# Tuning a helical minibinder against YerC/YecD

The target was the TrpR-like protein YerC/YecD from Bacillota.

Target sequence: MQLDKIKGKELEQLFEAILLLESIEDCYLFFDDLCTVNEMKSMAQRLEVARMLRDKQTYSQIEEETGASTATISRVKRCLNYGNGGYMAALDRLSGKKKA

Starting binder: GPEEEQRAVDRYFDALDELERIVKRIGDEESRRFGRDLWDRLMAELDSGPADFERLARMAERAVAEMRAKLAAQQ

Predicted complex (target, then binder):
Amino acid sequence: MQLDKIKGKELEQLFEAILLLESIEDCYLFFDDLCTVNEMKSMAQRLEVARMLRDKQTYSQIEEETGASTATISRVKRCLNYGNGGYMAALDRLSGKKKA
Amino acid sequence: GPEEEQRAVDRYFDALDELERIVKRIGDEESRRFGRDLWDRLMAELDSGPADFERLARMAERAVAEMRAKLAAQQ
């Protein structure tokens, strides 16, 4: 796991702060202070790429809908195949919250 | 040109999907390790400079051919 390289009190404190967020509004307030617009766009793009790959959508569909580069799509695809399972865990939980 | 590049990108992703299917069908640790090692090489290629989609596609297609041969030998 890449984050093991920087494991420590500061990283844990960041995760604790994230775990205390209770609404989408809280997320906007916290991440707008913490991140640049480009950082947020990149993270949101990677999550959507992961969702589309899990749902078996094609490269062309993913590129058209998200604007992600081949490099970005490749990196996300690698994480889905050989990563730590973080994308799948989050996506499965998000799908479970959706009502028909 | 742009049409050749798009075909190489399509080949690249098609080969990666096929590789995943074969590695899963074989199901052994050696094949999973082979898939992981290929991905490490692909990431190194993407990190080393401007993307060469023809080279990436060929790397993935070579890996597919190797795993197909392994699958066939088990039948």
């Amino acid at each position: 796991m890449q984050l093991d390289k920087i494991k420590g009190k500061e990283l844990e404190q960041l995760f604790e702060a994230i775990l205390l967020l209770e609404s989408i509004e809280d997320c906007y307030l916290f991440f707008d202070d913490l991140c640049t617009v480009n950082e947020m766009k990149s993270m949101a793009q990677r999550l959507e790429v992961a969702r589309m790959l899990r749902d078996k959508q094609t490269y062309s569909q993913i590129e058209e809908e998200t604007g992600a580069s081949t490099a970005t799509i490749s990196r996300v695809k690698r994480c889905l195949n050989y990563g730590n399972g973080g994308y799948m865990a989050a996506l499965d939980r998000l799908s479970g919250k959706k009502k028909a | 040109g742009p049409e050749e590049e798009q075909r190489a990108v399509d080949r690249y992703f098609d080969a990666l999907d096929e590789l995943e299917r074969i590695v899963k069908r074989i199901g052994d640790e050696e094949s999973r390790r082979f898939g992981r090692d290929l991905w490490d090489r692909l990431m190194a290629e993407l990190d080393s400079g401007p993307a060469d989609f023809e080279r990436l596609a060929r790397m993935a297609e070579r890996a597919v051919a190797e795993m197909r041969a392994k699958l066939a030998a088990q039948q």

All structures and effects on binding here are estimates computed by structure prediction, not measurements.

## The helix 2 face and its neighbours

Step 1 was M43L, and compared with the starting design it showed a predicted gain in affinity. On binder helix 2, leucine lay against target S74, R75 and R78, just as methionine had. Being less flexible, it may have filled that spot at a smaller entropic cost. Binder E20 also picked up contact with target N81 and a hydrogen bond to Y82. This variant became the parent sequence.

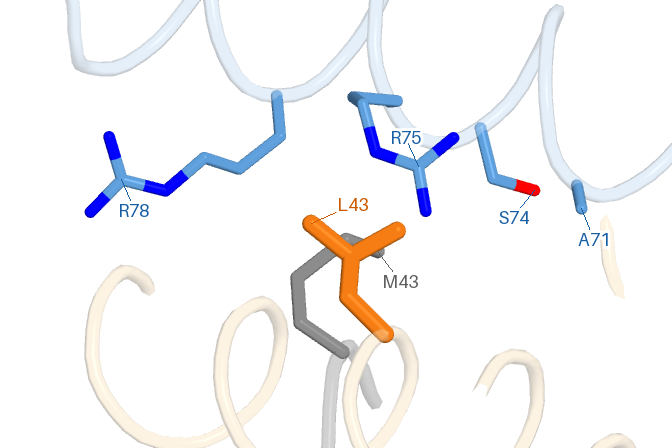
M43L beside target A71, S74, R75 and R78, with the old side chain gray, the new one orange and target residues blue. Throughout, dashed lines are the polar contacts of just the one model drawn; only those that persist from model to model count as bonds in the text.

Step 2 was Q6R+F13W+W39Y, and its predicted binding outlook was strongly negative. In the parent, helix 1's Q6 had grazed target E63 and F13 had rested on Y59, T70 and I73, while helix 2's W39 had covered S74, K77, R78 and Y82. The variant could not be placed reliably on the target, so contacts offered no explanation. Resizing two central aromatics at once may have upset the fit. The parent was kept.

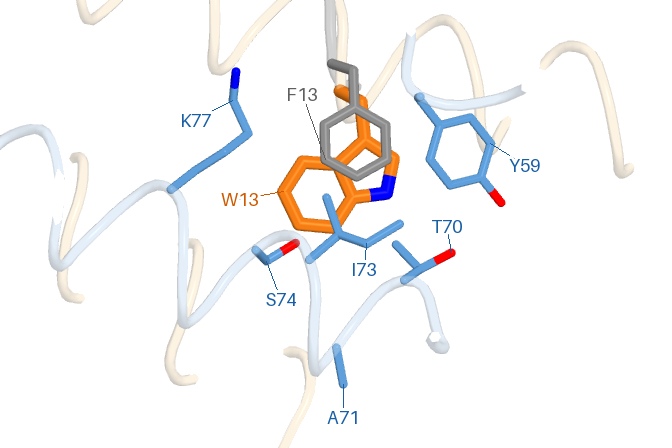
F13W near target Y59, T70, A71, I73, S74 and K77, with the variant overlaid on the earlier design's pose.

In step 3, introducing Q6R+G35A+R36L was predicted to raise binding. On helix 2, A35 settled against target Y82, which glycine had only brushed. L36 kept the old arginine's contact with that ring without putting a positive charge next to target R78. Less repulsion and a steadier helix were plausible reasons, though neither was tested alone. R6 found no lasting partner, and binder L43 lost touch with R78. All three substitutions entered the parent sequence.

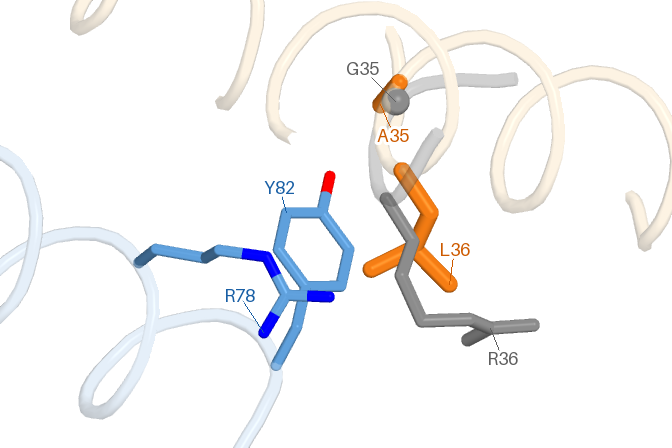
R36L and G35A with target R78 and Y82.

The step 4 variant, D10S+L43S+D47Q, was predicted to bind far worse. Serine at 43 gave up leucine's packing against target S74 and R75 and scarcely reached R78. Neutral Q47 lost the aspartate's salt bridge to R75, and S10 dropped a faint contact with Y59 and S60. Stripping both packing and charge pairing from R75 probably did the damage. The variant was discarded.

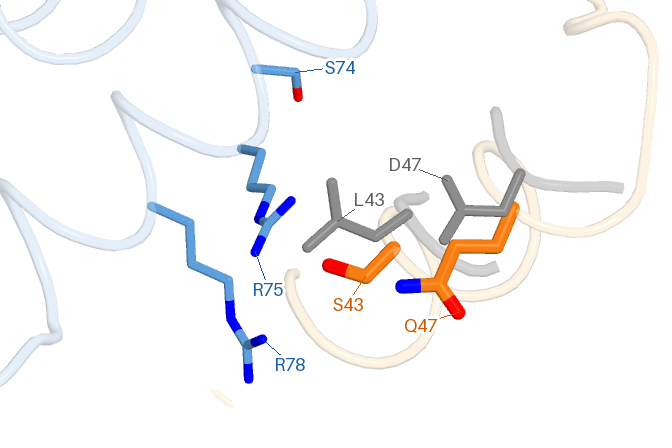
L43S and D47Q with target S74, R75 and R78.

Under V9I+R32T+L43E in step 5, predicted affinity hardly moved. I9 still met target Y59, and T32 still met Y82. E43 let go of S74 but lay along R75 and R78, forming salt bridges with both. Those charge pairs may have made up for the lost leucine, suggesting that this position could take a polar side chain with enough reach. The parent stayed as it was.

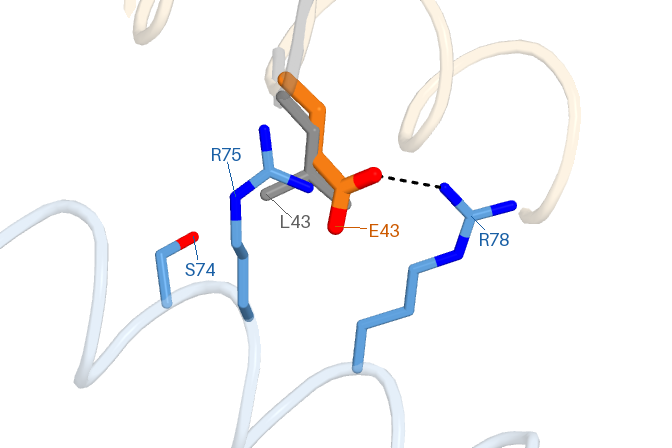
L43E with target S74, R75 and R78.

## Around target Y82

Step 6 was L36F alone, and relative to the parent it showed a large predicted loss of affinity. Phenylalanine touched target Y82 as leucine had, but binder R32 lost its own contact with that tyrosine. Two aromatic rings often pair well, yet here the bulkier, stiffer side chain may have crowded its neighbours. L36 was retained.

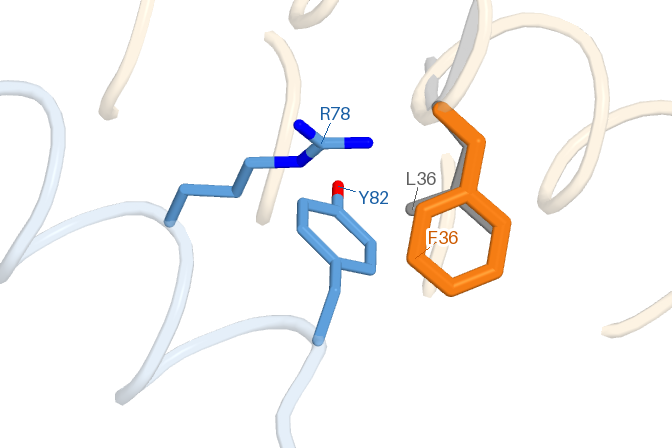
L36F with target R78 and Y82.

For step 7, R32F+A35M+L36F, the computed outlook for binding was very poor. M35 and F36 both reached target Y82, but F32 made no stable contact where arginine had leaned on the ring. Since L36F had been costly by itself, it could account for the result, and the extra hydrophobic bulk around it brought no rescue. None of these was carried forward.

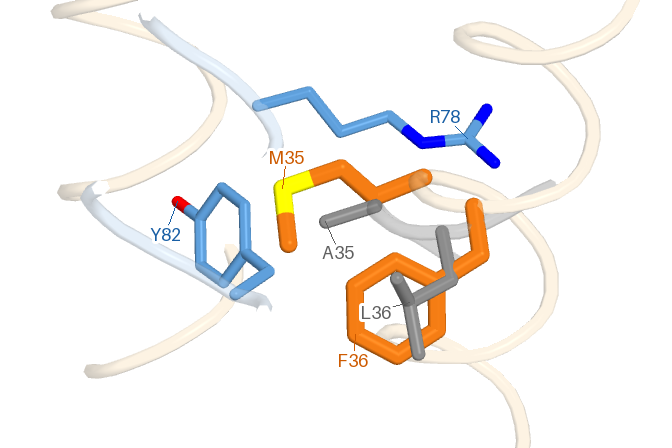
L36F and A35M with target R78 and Y82.

Introducing D17G+E20R+L46A in step 8 was expected to lower binding sharply. In the parent, D17 on helix 1 had formed a salt bridge with target K77, E20 had touched N81 and hydrogen-bonded to Y82, and L46 on helix 2 had rested against A71. No trustworthy binding mode emerged for the variant. Removing two acids and adding an arginine near K77 probably spoiled the charge match, and glycine may have loosened the helix. The parent stood.

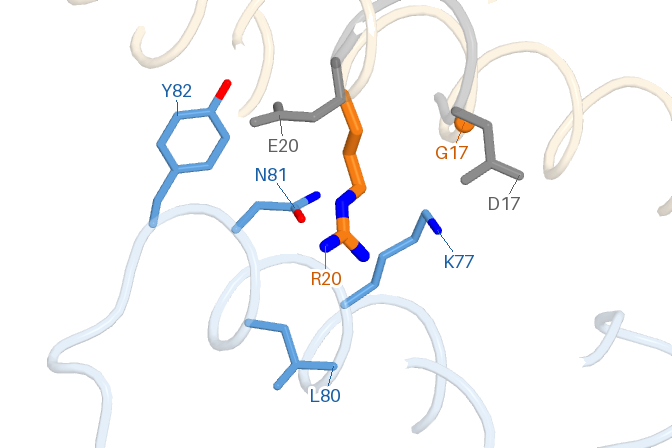
E20R and D17G near target K77, L80, N81 and Y82, with the variant superimposed on the earlier design's pose.

## The aromatic patch and the packing beside it

The step 9 variant, F13W, was predicted to bind better. Tryptophan kept phenylalanine's contacts with target Y59, T70 and I73, and exchanged K77 for S74. Binder D17 moved against Y59 and hydrogen-bonded to it, while V9 lost that tyrosine and L43 regained R78. The broader ring probably covered this partly hydrophobic patch more fully. F13W had also been part of step 2, so its value apparently depended on the surrounding sequence. It joined the parent.

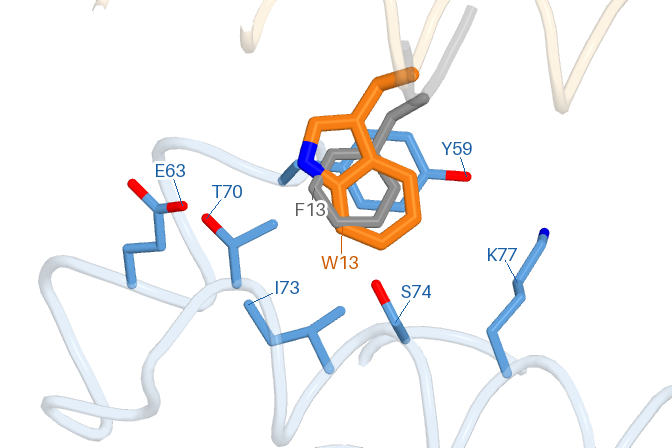
F13W with target Y59, E63, T70, I73, S74 and K77.

With R32K+L36I+F53R in step 10, modelled affinity moved downward. I36 stayed on target Y82, but K32 did not hold the arginine's contact there, and binder E20 lost its hydrogen bond to the same tyrosine. On helix 3, R53 gave up the phenylalanine's contact with target T70. Both ends of the interface appeared to loosen, and the parent was kept.

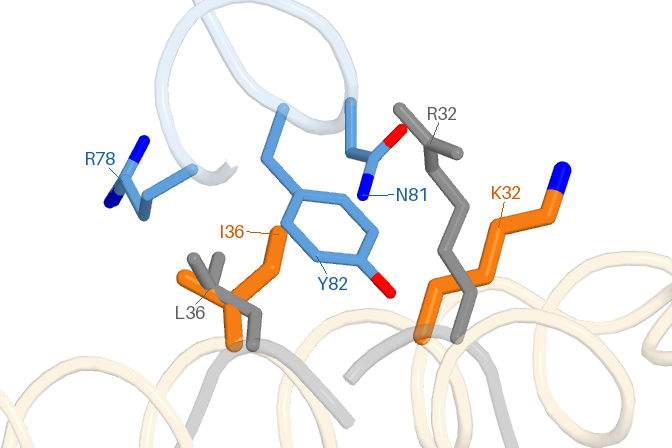
L36I and R32K with target R78, N81 and Y82.

Step 11, R32I+L36D+L43A, showed a steep predicted drop in affinity against the parent. Binder R32 and L36 had flanked target Y82, and L43 had spanned S74, R75 and R78. The variant's placement was too uncertain to read new contacts from. Aspartate is a poor stand-in for leucine against a ring, and alanine was probably too short at 43, as serine seemed to be. It was set aside.

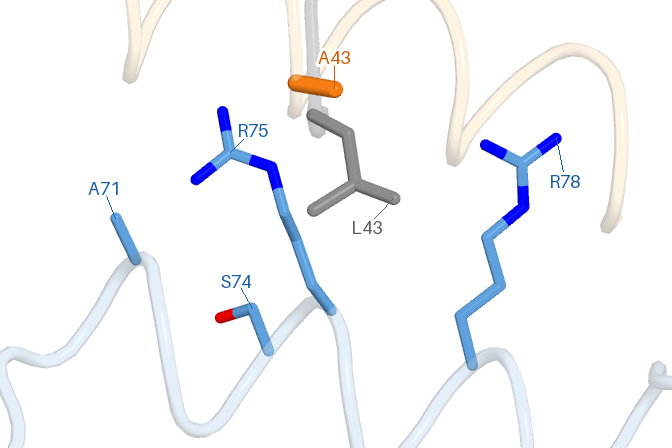
L43A with target A71, S74, R75 and R78.

Step 12 was Y12I+R32Q+A35R, with a decidedly unfavorable predicted outlook. On helix 1, Y12 had lain against target T70 and hydrogen-bonded to S74; isoleucine, shorter and without a hydroxyl, did neither. Binder W13 also lost T70 and S74, and D17 lost its bond to Y59, so the tyrosine may have helped position its neighbours. R35 touched Y82 as alanine had, but Q32 came away from it. The parent was unchanged.

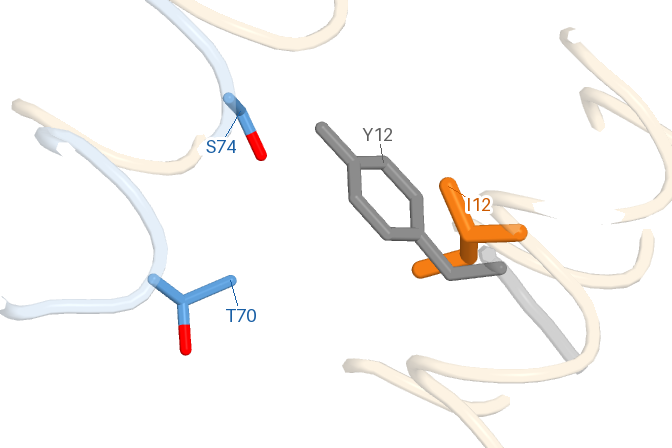
Y12I with target T70 and S74.

## The polar contacts and the periphery

In step 13, introducing E20Q+L43I+L46F was predicted to weaken binding greatly. The parent's E20 had engaged target N81 and Y82, L43 had met S74, R75 and R78, and L46 had sat on A71. The variant had no dependable docked structure, leaving the cause open. Lost negative charge, branching close to the backbone at 43 and extra bulk at 46 were all candidates. None was kept.

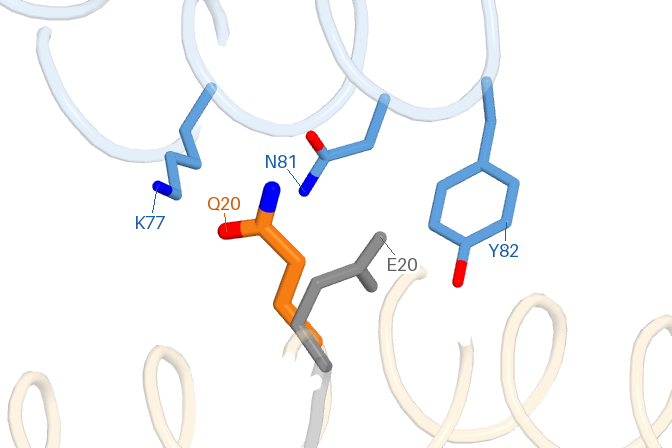
E20Q near target K77, N81 and Y82, with the variant placed on the earlier design's pose.

The step 14 variant, R32V+D40W+L43S, was expected to bind much worse. On helix 2, W40 lost the aspartate's salt bridge to target R78 and found no replacement. S43 again gave up leucine's packing and only skimmed R78, and V32 barely reached Y82. Binder E20 traded its bond to Y82 for a salt bridge with K77, which apparently could not offset the losses along helix 2. The parent remained.

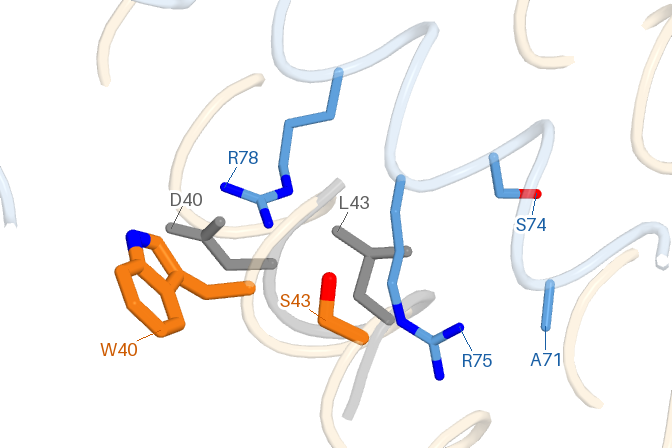
L43S and D40W with target A71, S74, R75 and R78.

Under Y12K+D17S+D47E in step 15, computed affinity fell a long way. In the parent, Y12 had engaged target T70 and S74, D17 had linked Y59 and K77, and D47 had paired with R75. The variant's position on the target was unresolved. D47E preserved the charge, so the likelier culprits were the lost ring and lost acid on helix 1, though neither was isolated. The variant was dropped.

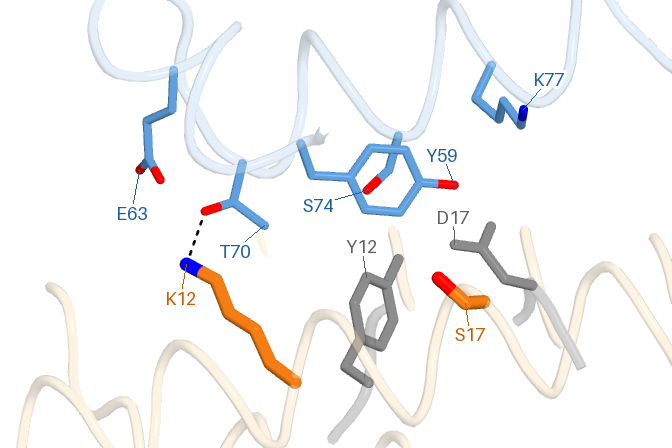
Y12K and D17S with target Y59, E63, T70, S74 and K77.

Step 16, A51P, showed essentially no predicted change in affinity from the parent. This residue sat in the binder loop between helices 2 and 3, and neither alanine nor proline made a lasting contact with the target. The loop seemed to accept proline's restricted backbone without benefiting from it. A51 stayed.

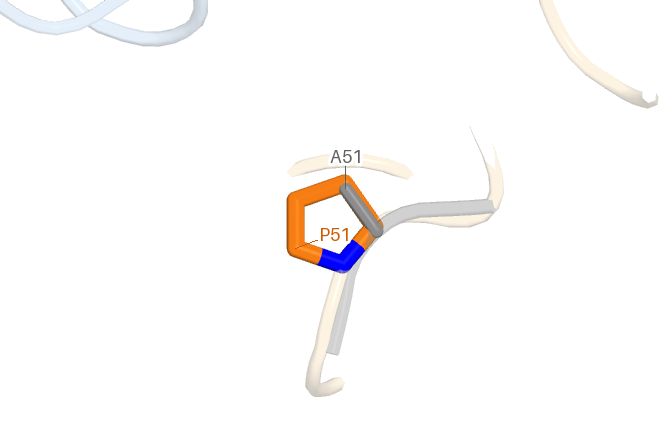
A51P, with no target residue close enough to draw.

For step 17, E20D+W39Y+A44E, the predicted binding outlook was positive. D20 kept the glutamate's contact with target N81 and hydrogen bond to Y82, and added a hydrogen bond to N81 and a salt bridge to K77. Y39 held R78 and Y82 but released tryptophan's contacts with S74 and K77. Binder V23 reached Y82, L36 reached R78, and L43 shifted from R78 to A71. Position 44 touched nothing consistently before or after. The smaller ring may have left room for D20 to meet K77, but the substitutions were not separated. All three were kept.

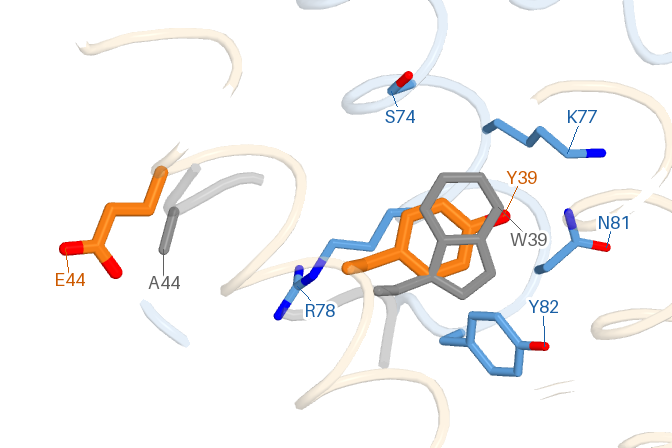
W39Y and A44E with target S74, K77, R78, N81 and Y82.

## What the target wants from a binder

The step 17 variant was the best overall, with a confidently modelled interface and far better predicted binding than the start. It carried Q6R+F13W+E20D+G35A+R36L+W39Y+M43L+A44E. That included every substitution from step 2, a reminder that a set which fares badly in one background can do well in another.

Final binder: GPEEERRAVDRYWDALDELDRIVKRIGDEESRRFALDLYDRLLEELDSGPADFERLARMAERAVAEMRAKLAAQQ

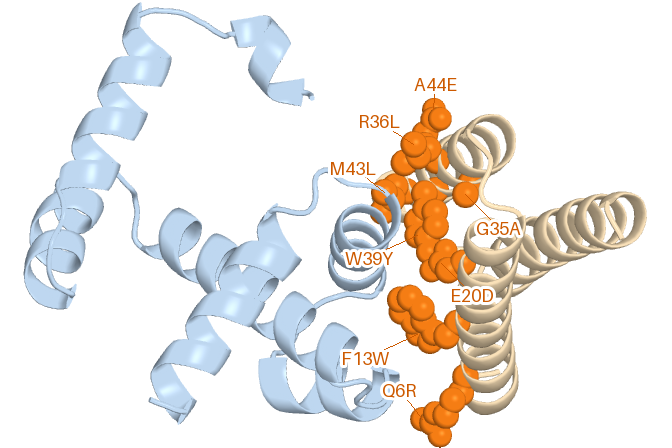
The whole final complex, with the target pale blue, the binder pale orange and side chains that differ from the start as orange spheres.

The predictions favored aromatics against the target's Y59, T70, I73 and S74 patch: tryptophan at binder position 13, tyrosine at 12 with its hydrogen bond to S74, and F53 beside T70. They also favored acids facing the target's basic ridge, with D17 and D20 at K77, D40 at R78 and D47 at R75. Between these regions, position 43 suited leucine or apparently glutamate, both long enough to lie along R75, while L46 covered T70 and A71. Around target Y82, the preferred arrangement was a small A35 and a medium, aliphatic L36, accompanied by V23, R32 and Y39.

The clearest thing to avoid was phenylalanine at 36, which lowered predicted binding sharply on its own. The other warnings came from combined substitutions and were less certain: very short side chains at 43, loss of Y12 or of the acids at 17, 40 and 47, and positive charges at 20 or 36, next to the target's K77 and R78.